The target is the addiction module toxin RelE from Rhodospirillales.

Target sequence: MTIVETRAFISRAADLMDEDDRDALKTMLAADPECGAVMRGTGGVRKVRVALQGRGKSGGARVVYYYRNEAMPLFLLTVFAKTEKDNLSRAERNDLAALVQVLVDTYGKRP

Starting antibody Fv, numbered sequentially along each chain: VH: QVQLVQSGAEVKKPGASVKVSCKAFGYEFYIHETHWVRQAPGQGLEWVGWIWSLLSIINYAQKFQGRVTMTRDTSISTAYMELSRLRSDDTAVYYCARDNIVIYALDIWGQGTMVTVSS VL: DIQMTQSPSSVSASVGDRVTIACRASESVGNSLNWYQQRPGKAPQLLIYAASSLYSGVPSRFSGSGSGTDFTLTINSLQPEDFATYYCQQTVTAIFTFGGGTKLEIK

All structures and binding effects described here come from computation, not from measurement.

## Variant 1: heavy-chain Leu55Phe

The heavy-chain mutation Leu55Phe, in CDR-H2, improves predicted binding. Leucine rests against target Thr78 and Glu92, and phenylalanine keeps both while reaching target Leu88 and Leu96. The larger ring probably fills this partly hydrophobic patch more completely. Other contacts adjust too: heavy-chain Ile31 gains target Ala98, while heavy-chain Glu33 loses a hydrogen bond to the backbone of target Arg7. This variant becomes the incumbent, the best design so far and the basis for further mutation.

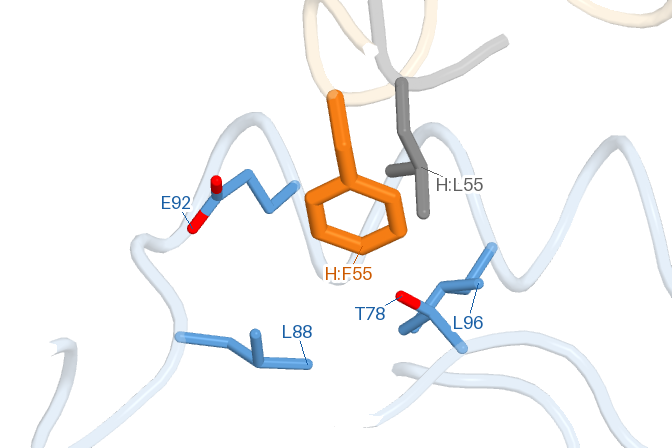
Heavy-chain Leu55Phe, with the old side chain in gray, the new one in orange, and target Thr78, Leu88, Glu92 and Leu96 in blue. Each close-up shows one of several predicted models, with close polar atoms joined by dashes; the description keeps to bonds found in a majority of the models.

## Variant 2: heavy-chain Tyr30Thr

Predicted binding is greatly improved by heavy-chain Tyr30Thr in CDR-H1. Tyrosine lies against Asp95 and Ala98 on a target helix. Threonine touches only Asp95 but forms a hydrogen bond with it, suggesting that a hydroxyl on a short side chain is well placed to meet this carboxylate. Elsewhere, heavy-chain Phe55 gains target Phe80, and heavy-chain Tyr104 loses its contact with target Val4 and a backbone hydrogen bond to target Arg7. The mutation is carried forward.

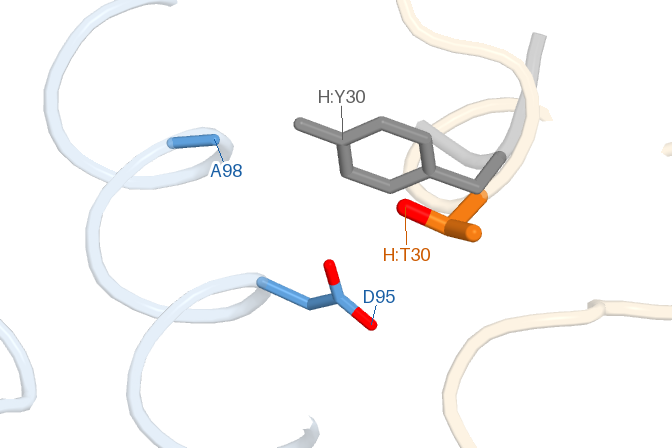
Heavy-chain Tyr30Thr beside target Asp95 and Ala98.

## Variant 3: heavy-chain Tyr104Asn

In CDR-H3, heavy-chain Tyr104Asn reduces predicted binding. Both side chains touch target Arg7, and asparagine adds a hydrogen bond to the backbone of target Glu5. However, heavy-chain Trp52 loses contact with target Leu99, and heavy-chain Val102 loses its backbone hydrogen bond to target Tyr107. In this setting, those losses may outweigh the new bond. The incumbent stands.

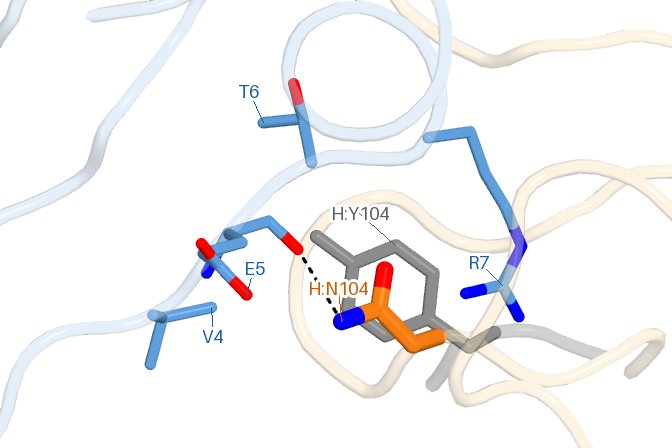
Heavy-chain Tyr104Asn with target Val4, Glu5, Thr6 and Arg7.

## Variant 4: heavy-chain Leu54Phe

With heavy-chain Leu54Phe in CDR-H2, predicted binding is reduced. Leucine contacts target Asp95 and Leu96, whereas phenylalanine meets target Asp95, Ala98 and Leu99, and the antibody shifts on the target. Heavy-chain Thr30 loses its hydrogen bond, and heavy-chain Ile31 trades target Leu99 for Leu103 and Thr106. The ring seems to make room for itself by displacing well-placed neighbours, so leucine stays.

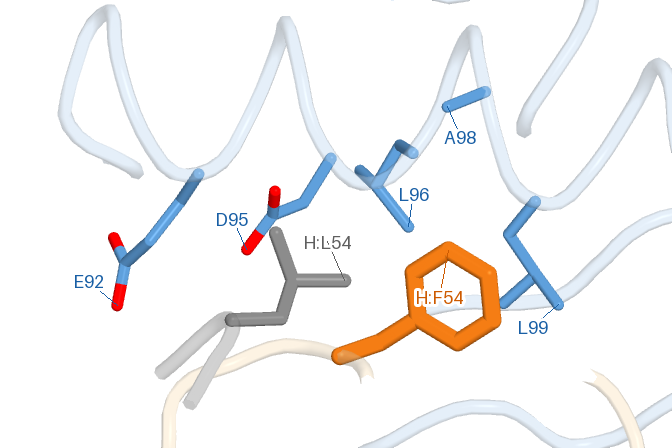
Heavy-chain Leu54Phe near target Asp95, Leu96, Ala98 and Leu99.

## Variant 5: heavy-chain Trp50Gln

Heavy-chain Trp50Gln, also in CDR-H2, sharply reduces predicted binding. In the incumbent, tryptophan lies against target Arg7 and Ser11. The glutamine variant cannot be placed reliably on the target, so its contacts are unknown. A plausible explanation is that a flexible, polar side chain cannot replace the broad aromatic surface supporting the arginine. The mutation is dropped.

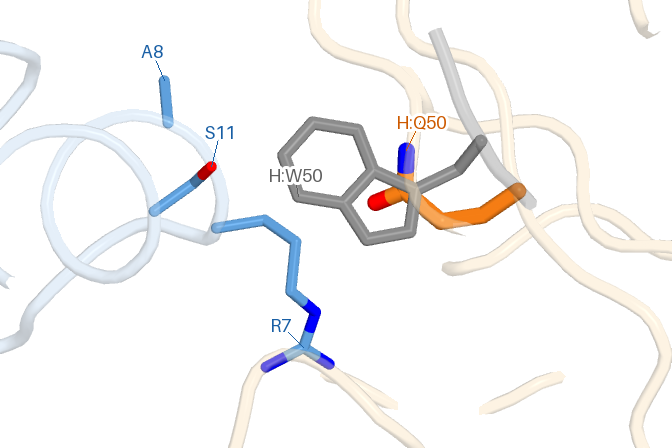
Heavy-chain Trp50Gln with target Arg7, Ala8 and Ser11.

## Variant 6: heavy-chain Ile57Thr

The CDR-H2 mutation heavy-chain Ile57Thr reduces predicted binding. Isoleucine spans target Ala8 and Arg12, a helical turn apart, while threonine reaches only Ala8. The smaller, more polar residue probably covers too little of this helix, and the incumbent keeps isoleucine.

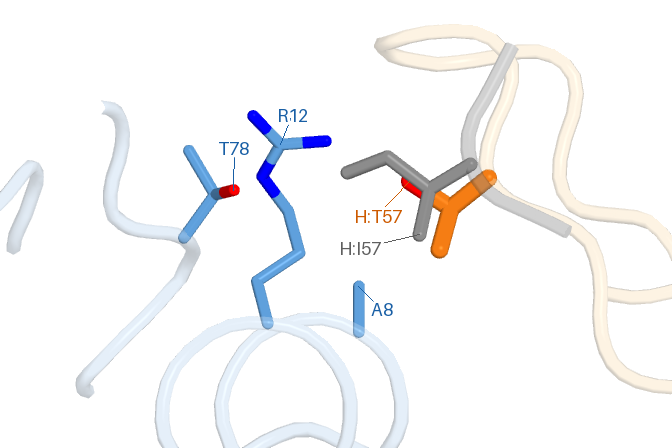
Heavy-chain Ile57Thr alongside target Ala8, Arg12 and Thr78.

## Variant 7: heavy-chain Asp99Trp

Predicted binding is reduced by heavy-chain Asp99Trp in CDR-H3. Aspartate only grazes target Arg7, while tryptophan makes fuller contact. Light-chain Thr93 gains a backbone hydrogen bond to the same arginine, but heavy-chain Tyr104 loses its contact with it. Removing a negative charge near a positive one, and adding bulk there, may cost more than the new packing returns. Aspartate is retained.

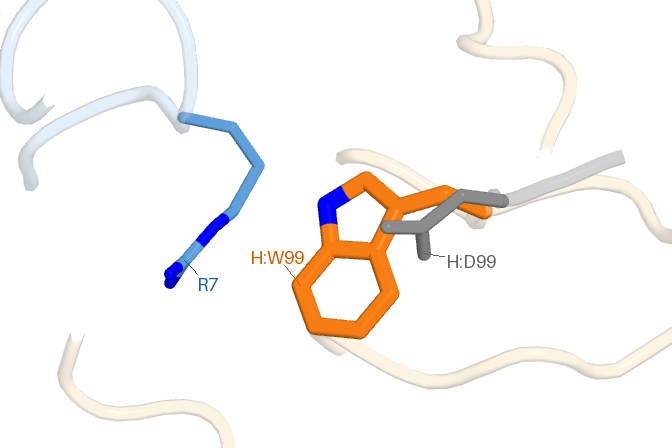
Heavy-chain Asp99Trp next to target Arg7.

## Variant 8: light-chain Phe96Glu

Light-chain Phe96Glu, in CDR-L3, leaves predicted binding essentially unchanged. Phenylalanine packs against target Arg7, and glutamate replaces that contact with a salt bridge. Arginine can pair with either an aromatic ring or a carboxylate, and here the two appear to be worth about the same. Without a clear gain, the incumbent stays.

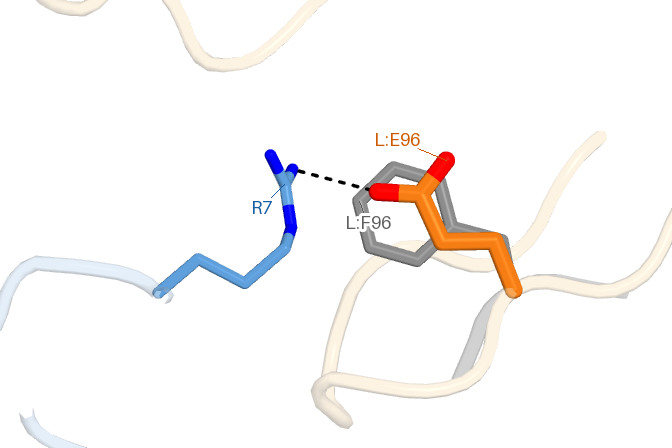
Light-chain Phe96Glu with target Arg7.

## Variant 9: light-chain Ser32Ala

After light-chain Ser32Ala in CDR-L1, predicted binding is about the same. Neither residue makes a consistent contact with the target, which probably explains why removing the hydroxyl matters little. The backbone hydrogen bond between heavy-chain Val102 and target Tyr107 disappears without evident cost. The mutation is not kept.

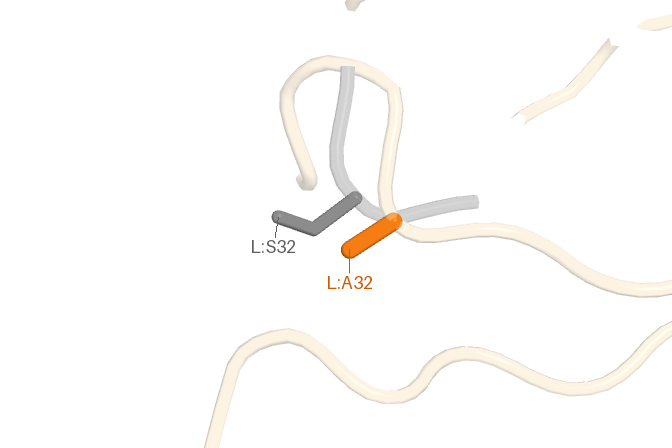
Light-chain Ser32Ala, with no target residue near enough to be drawn.

## Variant 10: heavy-chain Trp50Phe

Heavy-chain Trp50Phe reduces predicted binding. Phenylalanine preserves the contact with target Arg7 but no longer reaches target Ser11, which also loses its hydrogen bond with heavy-chain Asn59. The penalty is milder than with glutamine. Together, the two variants suggest that an aromatic ring does part of the job and that the larger indole is needed to cover both target residues. Tryptophan remains.

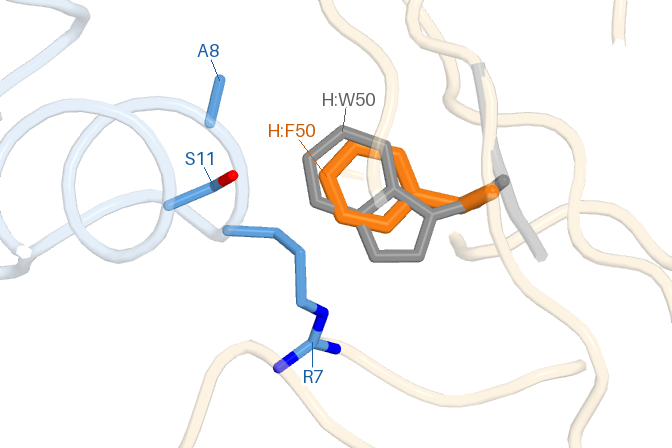
Heavy-chain Trp50Phe beside target Arg7, Ala8 and Ser11.

## Variant 11: heavy-chain Thr30His

The heavy-chain Thr30His variant shows reduced predicted binding. Histidine still touches target Asp95, but threonine's hydrogen bond is gone. Although histidine can donate hydrogen bonds, its ring probably holds the donor at an unsuitable distance or angle. The incumbent keeps threonine.

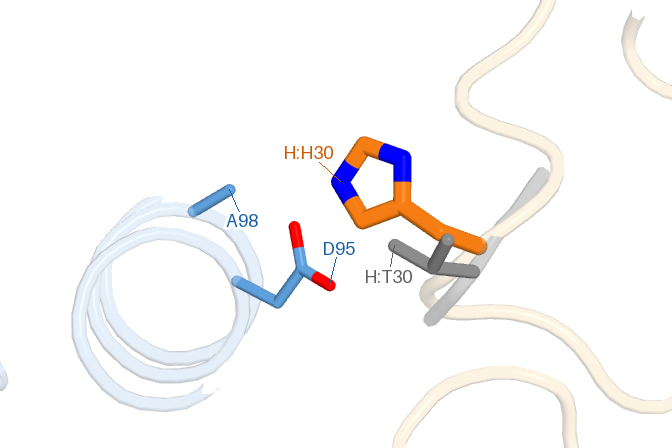
Heavy-chain Thr30His near target Asp95 and Ala98.

## Variant 12: heavy-chain Ile31Met

Predicted binding is greatly reduced by heavy-chain Ile31Met in CDR-H1. Isoleucine sits on a hydrophobic helix face formed by target Ala98, Leu99 and Val102. No trustworthy model of the complex emerges with methionine, so the contacts cannot be compared. Since both residues are hydrophobic, the compact, branched shape of isoleucine may be what matters. The mutation is discarded.

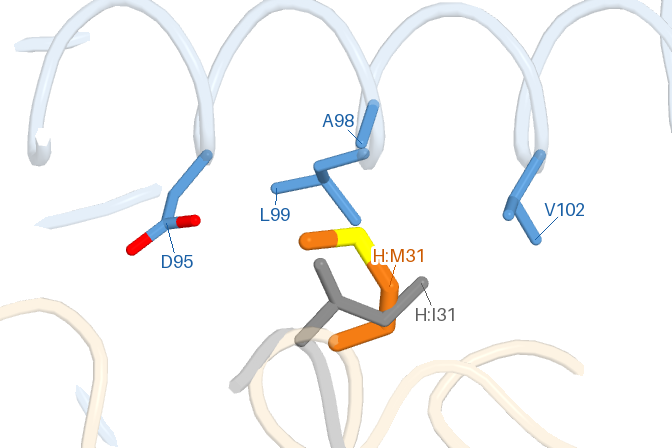
Heavy-chain Ile31Met with target Asp95, Ala98, Leu99 and Val102.

## Variant 13: heavy-chain Ile101Leu

With heavy-chain Ile101Leu in CDR-H3, predicted binding is effectively unchanged. Isoleucine contacts target Thr6 and Leu99, while leucine meets target Val102 instead. Heavy-chain Val102 also loses its backbone hydrogen bond to target Tyr107. One set of nonpolar contacts seems to substitute for another, suggesting some tolerance of shape here. The incumbent is retained.

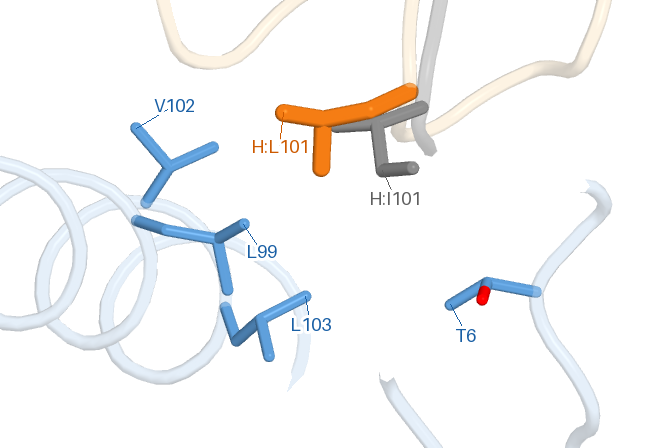
Heavy-chain Ile101Leu among target Thr6, Leu99, Val102 and Leu103.

## Variant 14: heavy-chain Ile57Tyr

Heavy-chain Ile57Tyr reduces predicted binding. Tyrosine keeps isoleucine's contacts with target Ala8 and Arg12 and adds packing and a hydrogen bond with target Thr78. Heavy-chain Tyr104 gains contacts too, while heavy-chain Trp52 loses target Leu99. These changes do not readily explain the result. Isoleucine stays, having fared better than both a smaller and a larger hydroxyl-bearing residue.

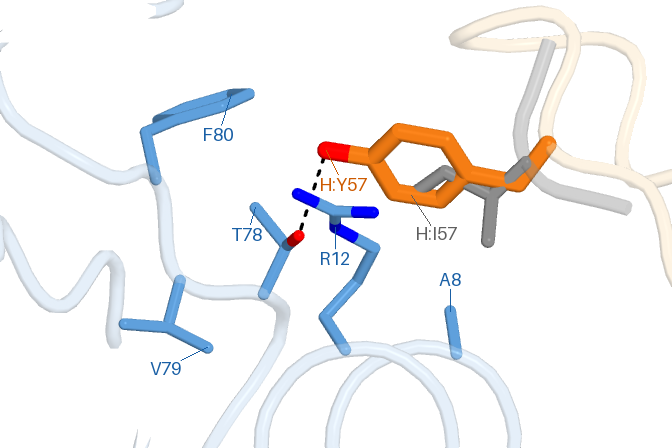
Heavy-chain Ile57Tyr with target Ala8, Arg12, Thr78, Val79 and Phe80.

## Variant 15: heavy-chain Thr30Arg

Under heavy-chain Thr30Arg, predicted binding is reduced. Arginine replaces threonine's hydrogen bond to target Asp95 with a salt bridge, and heavy-chain Trp52 loses contact with target Leu99. Ordering and desolvating a long, charged side chain may cost more than the ion pair provides. Tyrosine, histidine and arginine all trail threonine, which points to a preference for a small hydrogen-bond donor. Threonine is kept.

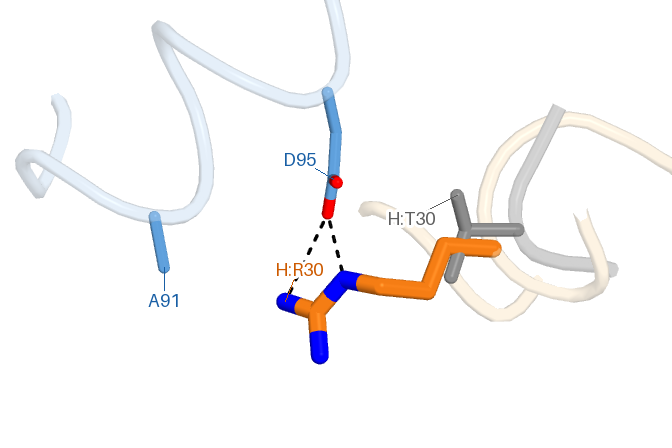
Heavy-chain Thr30Arg beside target Ala91 and Asp95.

## Variant 16: heavy-chain Trp52Leu and Ile101Val, light-chain Phe96Asp

Combining heavy-chain Trp52Leu in CDR-H2, heavy-chain Ile101Val in CDR-H3 and light-chain Phe96Asp in CDR-L3 improves predicted binding. At heavy-chain position 52, tryptophan contacts target Ala8 and Leu99, whereas leucine just brushes Ala8. Heavy-chain Val101 keeps target Leu99 but gives up Thr6. Light-chain Asp96 exchanges aromatic packing on target Arg7 for a salt bridge.

Elsewhere, heavy-chain Ile31 gains target Asp95 as heavy-chain Leu54 loses it, and heavy-chain Phe55 loses target Phe80 and Leu88. The smaller side chains may let the interface settle around the new charge pair, but no single mutation can be credited. Indeed, glutamate at light-chain position 96 forms a salt bridge in variant 8 without a gain. All three mutations enter the incumbent.

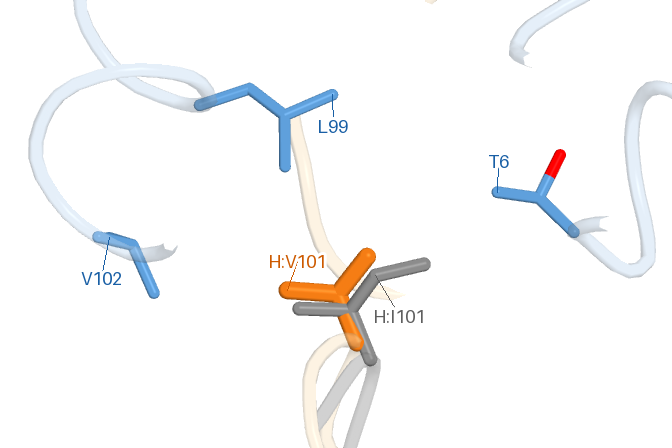
Heavy-chain Ile101Val with target Thr6, Leu99 and Val102.

## Variant 17: heavy-chain Tyr104Asn

Applied to the new incumbent, heavy-chain Tyr104Asn improves predicted binding. Tyrosine here touches target Thr6 and Arg7. Asparagine keeps Arg7 and again forms a hydrogen bond to the backbone of target Glu5. Heavy-chain Leu54, Phe55 and Val101 gain contacts with target Asp95, Glu92 and Thr6, respectively, although heavy-chain Glu33 loses a salt bridge with target Arg7.

The same mutation reduces predicted binding in variant 3, so its effect depends on the surrounding residues. One contact it costs there belongs to heavy-chain Trp52, which has since been replaced, so the hydrogen bond may now come more cheaply. The mutation is kept.

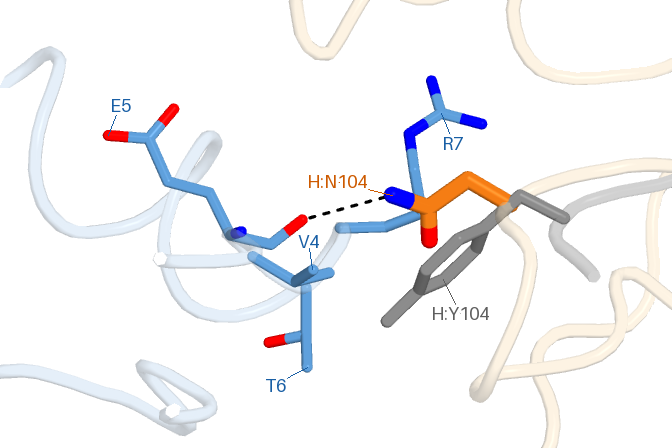
Heavy-chain Tyr104Asn alongside target Val4, Glu5, Thr6 and Arg7.

## What the predictions favor

Variant 17 is the best design overall, with predicted binding greatly improved over the start and a confidently modelled interface. It carries heavy-chain Tyr30Thr, Trp52Leu, Leu55Phe, Ile101Val and Tyr104Asn, plus light-chain Phe96Asp.

Final design: VH: QVQLVQSGAEVKKPGASVKVSCKAFGYEFTIHETHWVRQAPGQGLEWVGWILSLFSIINYAQKFQGRVTMTRDTSISTAYMELSRLRSDDTAVYYCARDNVVINALDIWGQGTMVTVSS VL: DIQMTQSPSSVSASVGDRVTIACRASESVGNSLNWYQQRPGKAPQLLIYAASSLYSGVPSRFSGSGSGTDFTLTINSLQPEDFATYYCQQTVTAIDTFGGGTKLEIK

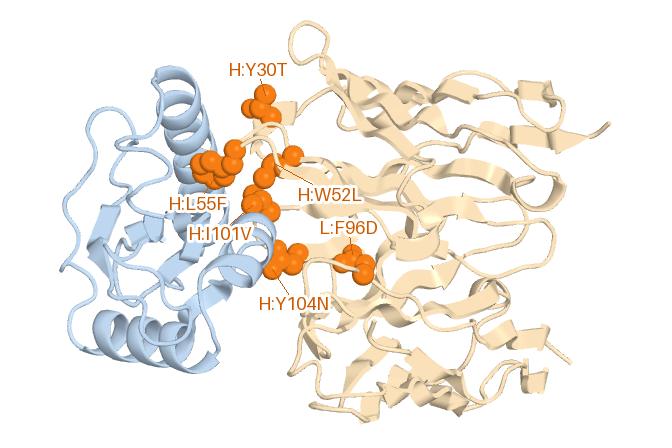
The whole final complex, with the target in pale blue, the antibody in pale orange and side chains that differ from the start as orange spheres.

Around target Arg7, the predictions favor a large aromatic surface together with acidic partners. Heavy-chain Trp50 covers target Arg7 and Ser11, while heavy-chain Asp99 and light-chain Asp96 form salt bridges with the arginine. Nearby, nonpolar heavy-chain Ile57 suits target Ala8 and Arg12. Heavy-chain Asn104 bonds to the backbone of target Glu5, but is favored only in the design that also has smaller residues at heavy-chain positions 52 and 101 and light-chain position 96.

Along the target helix from Glu92 to Val102, the predictions favor closely matched sizes. Heavy-chain position 30 calls for a small hydrogen-bond donor facing target Asp95, and heavy-chain position 31 for a branched hydrophobic residue. An aromatic ring suits heavy-chain position 55, against target Thr78 and Leu96, while leucine is preferred at heavy-chain position 54.

In the heavy chain, the changes to avoid are added bulk at positions 30, 54 and 99, a smaller residue at 50, methionine at 31, and threonine or tyrosine at 57. An extra hydrogen bond or salt bridge does not by itself ensure better predicted binding to this target, because the side chain must also fit with its neighbours.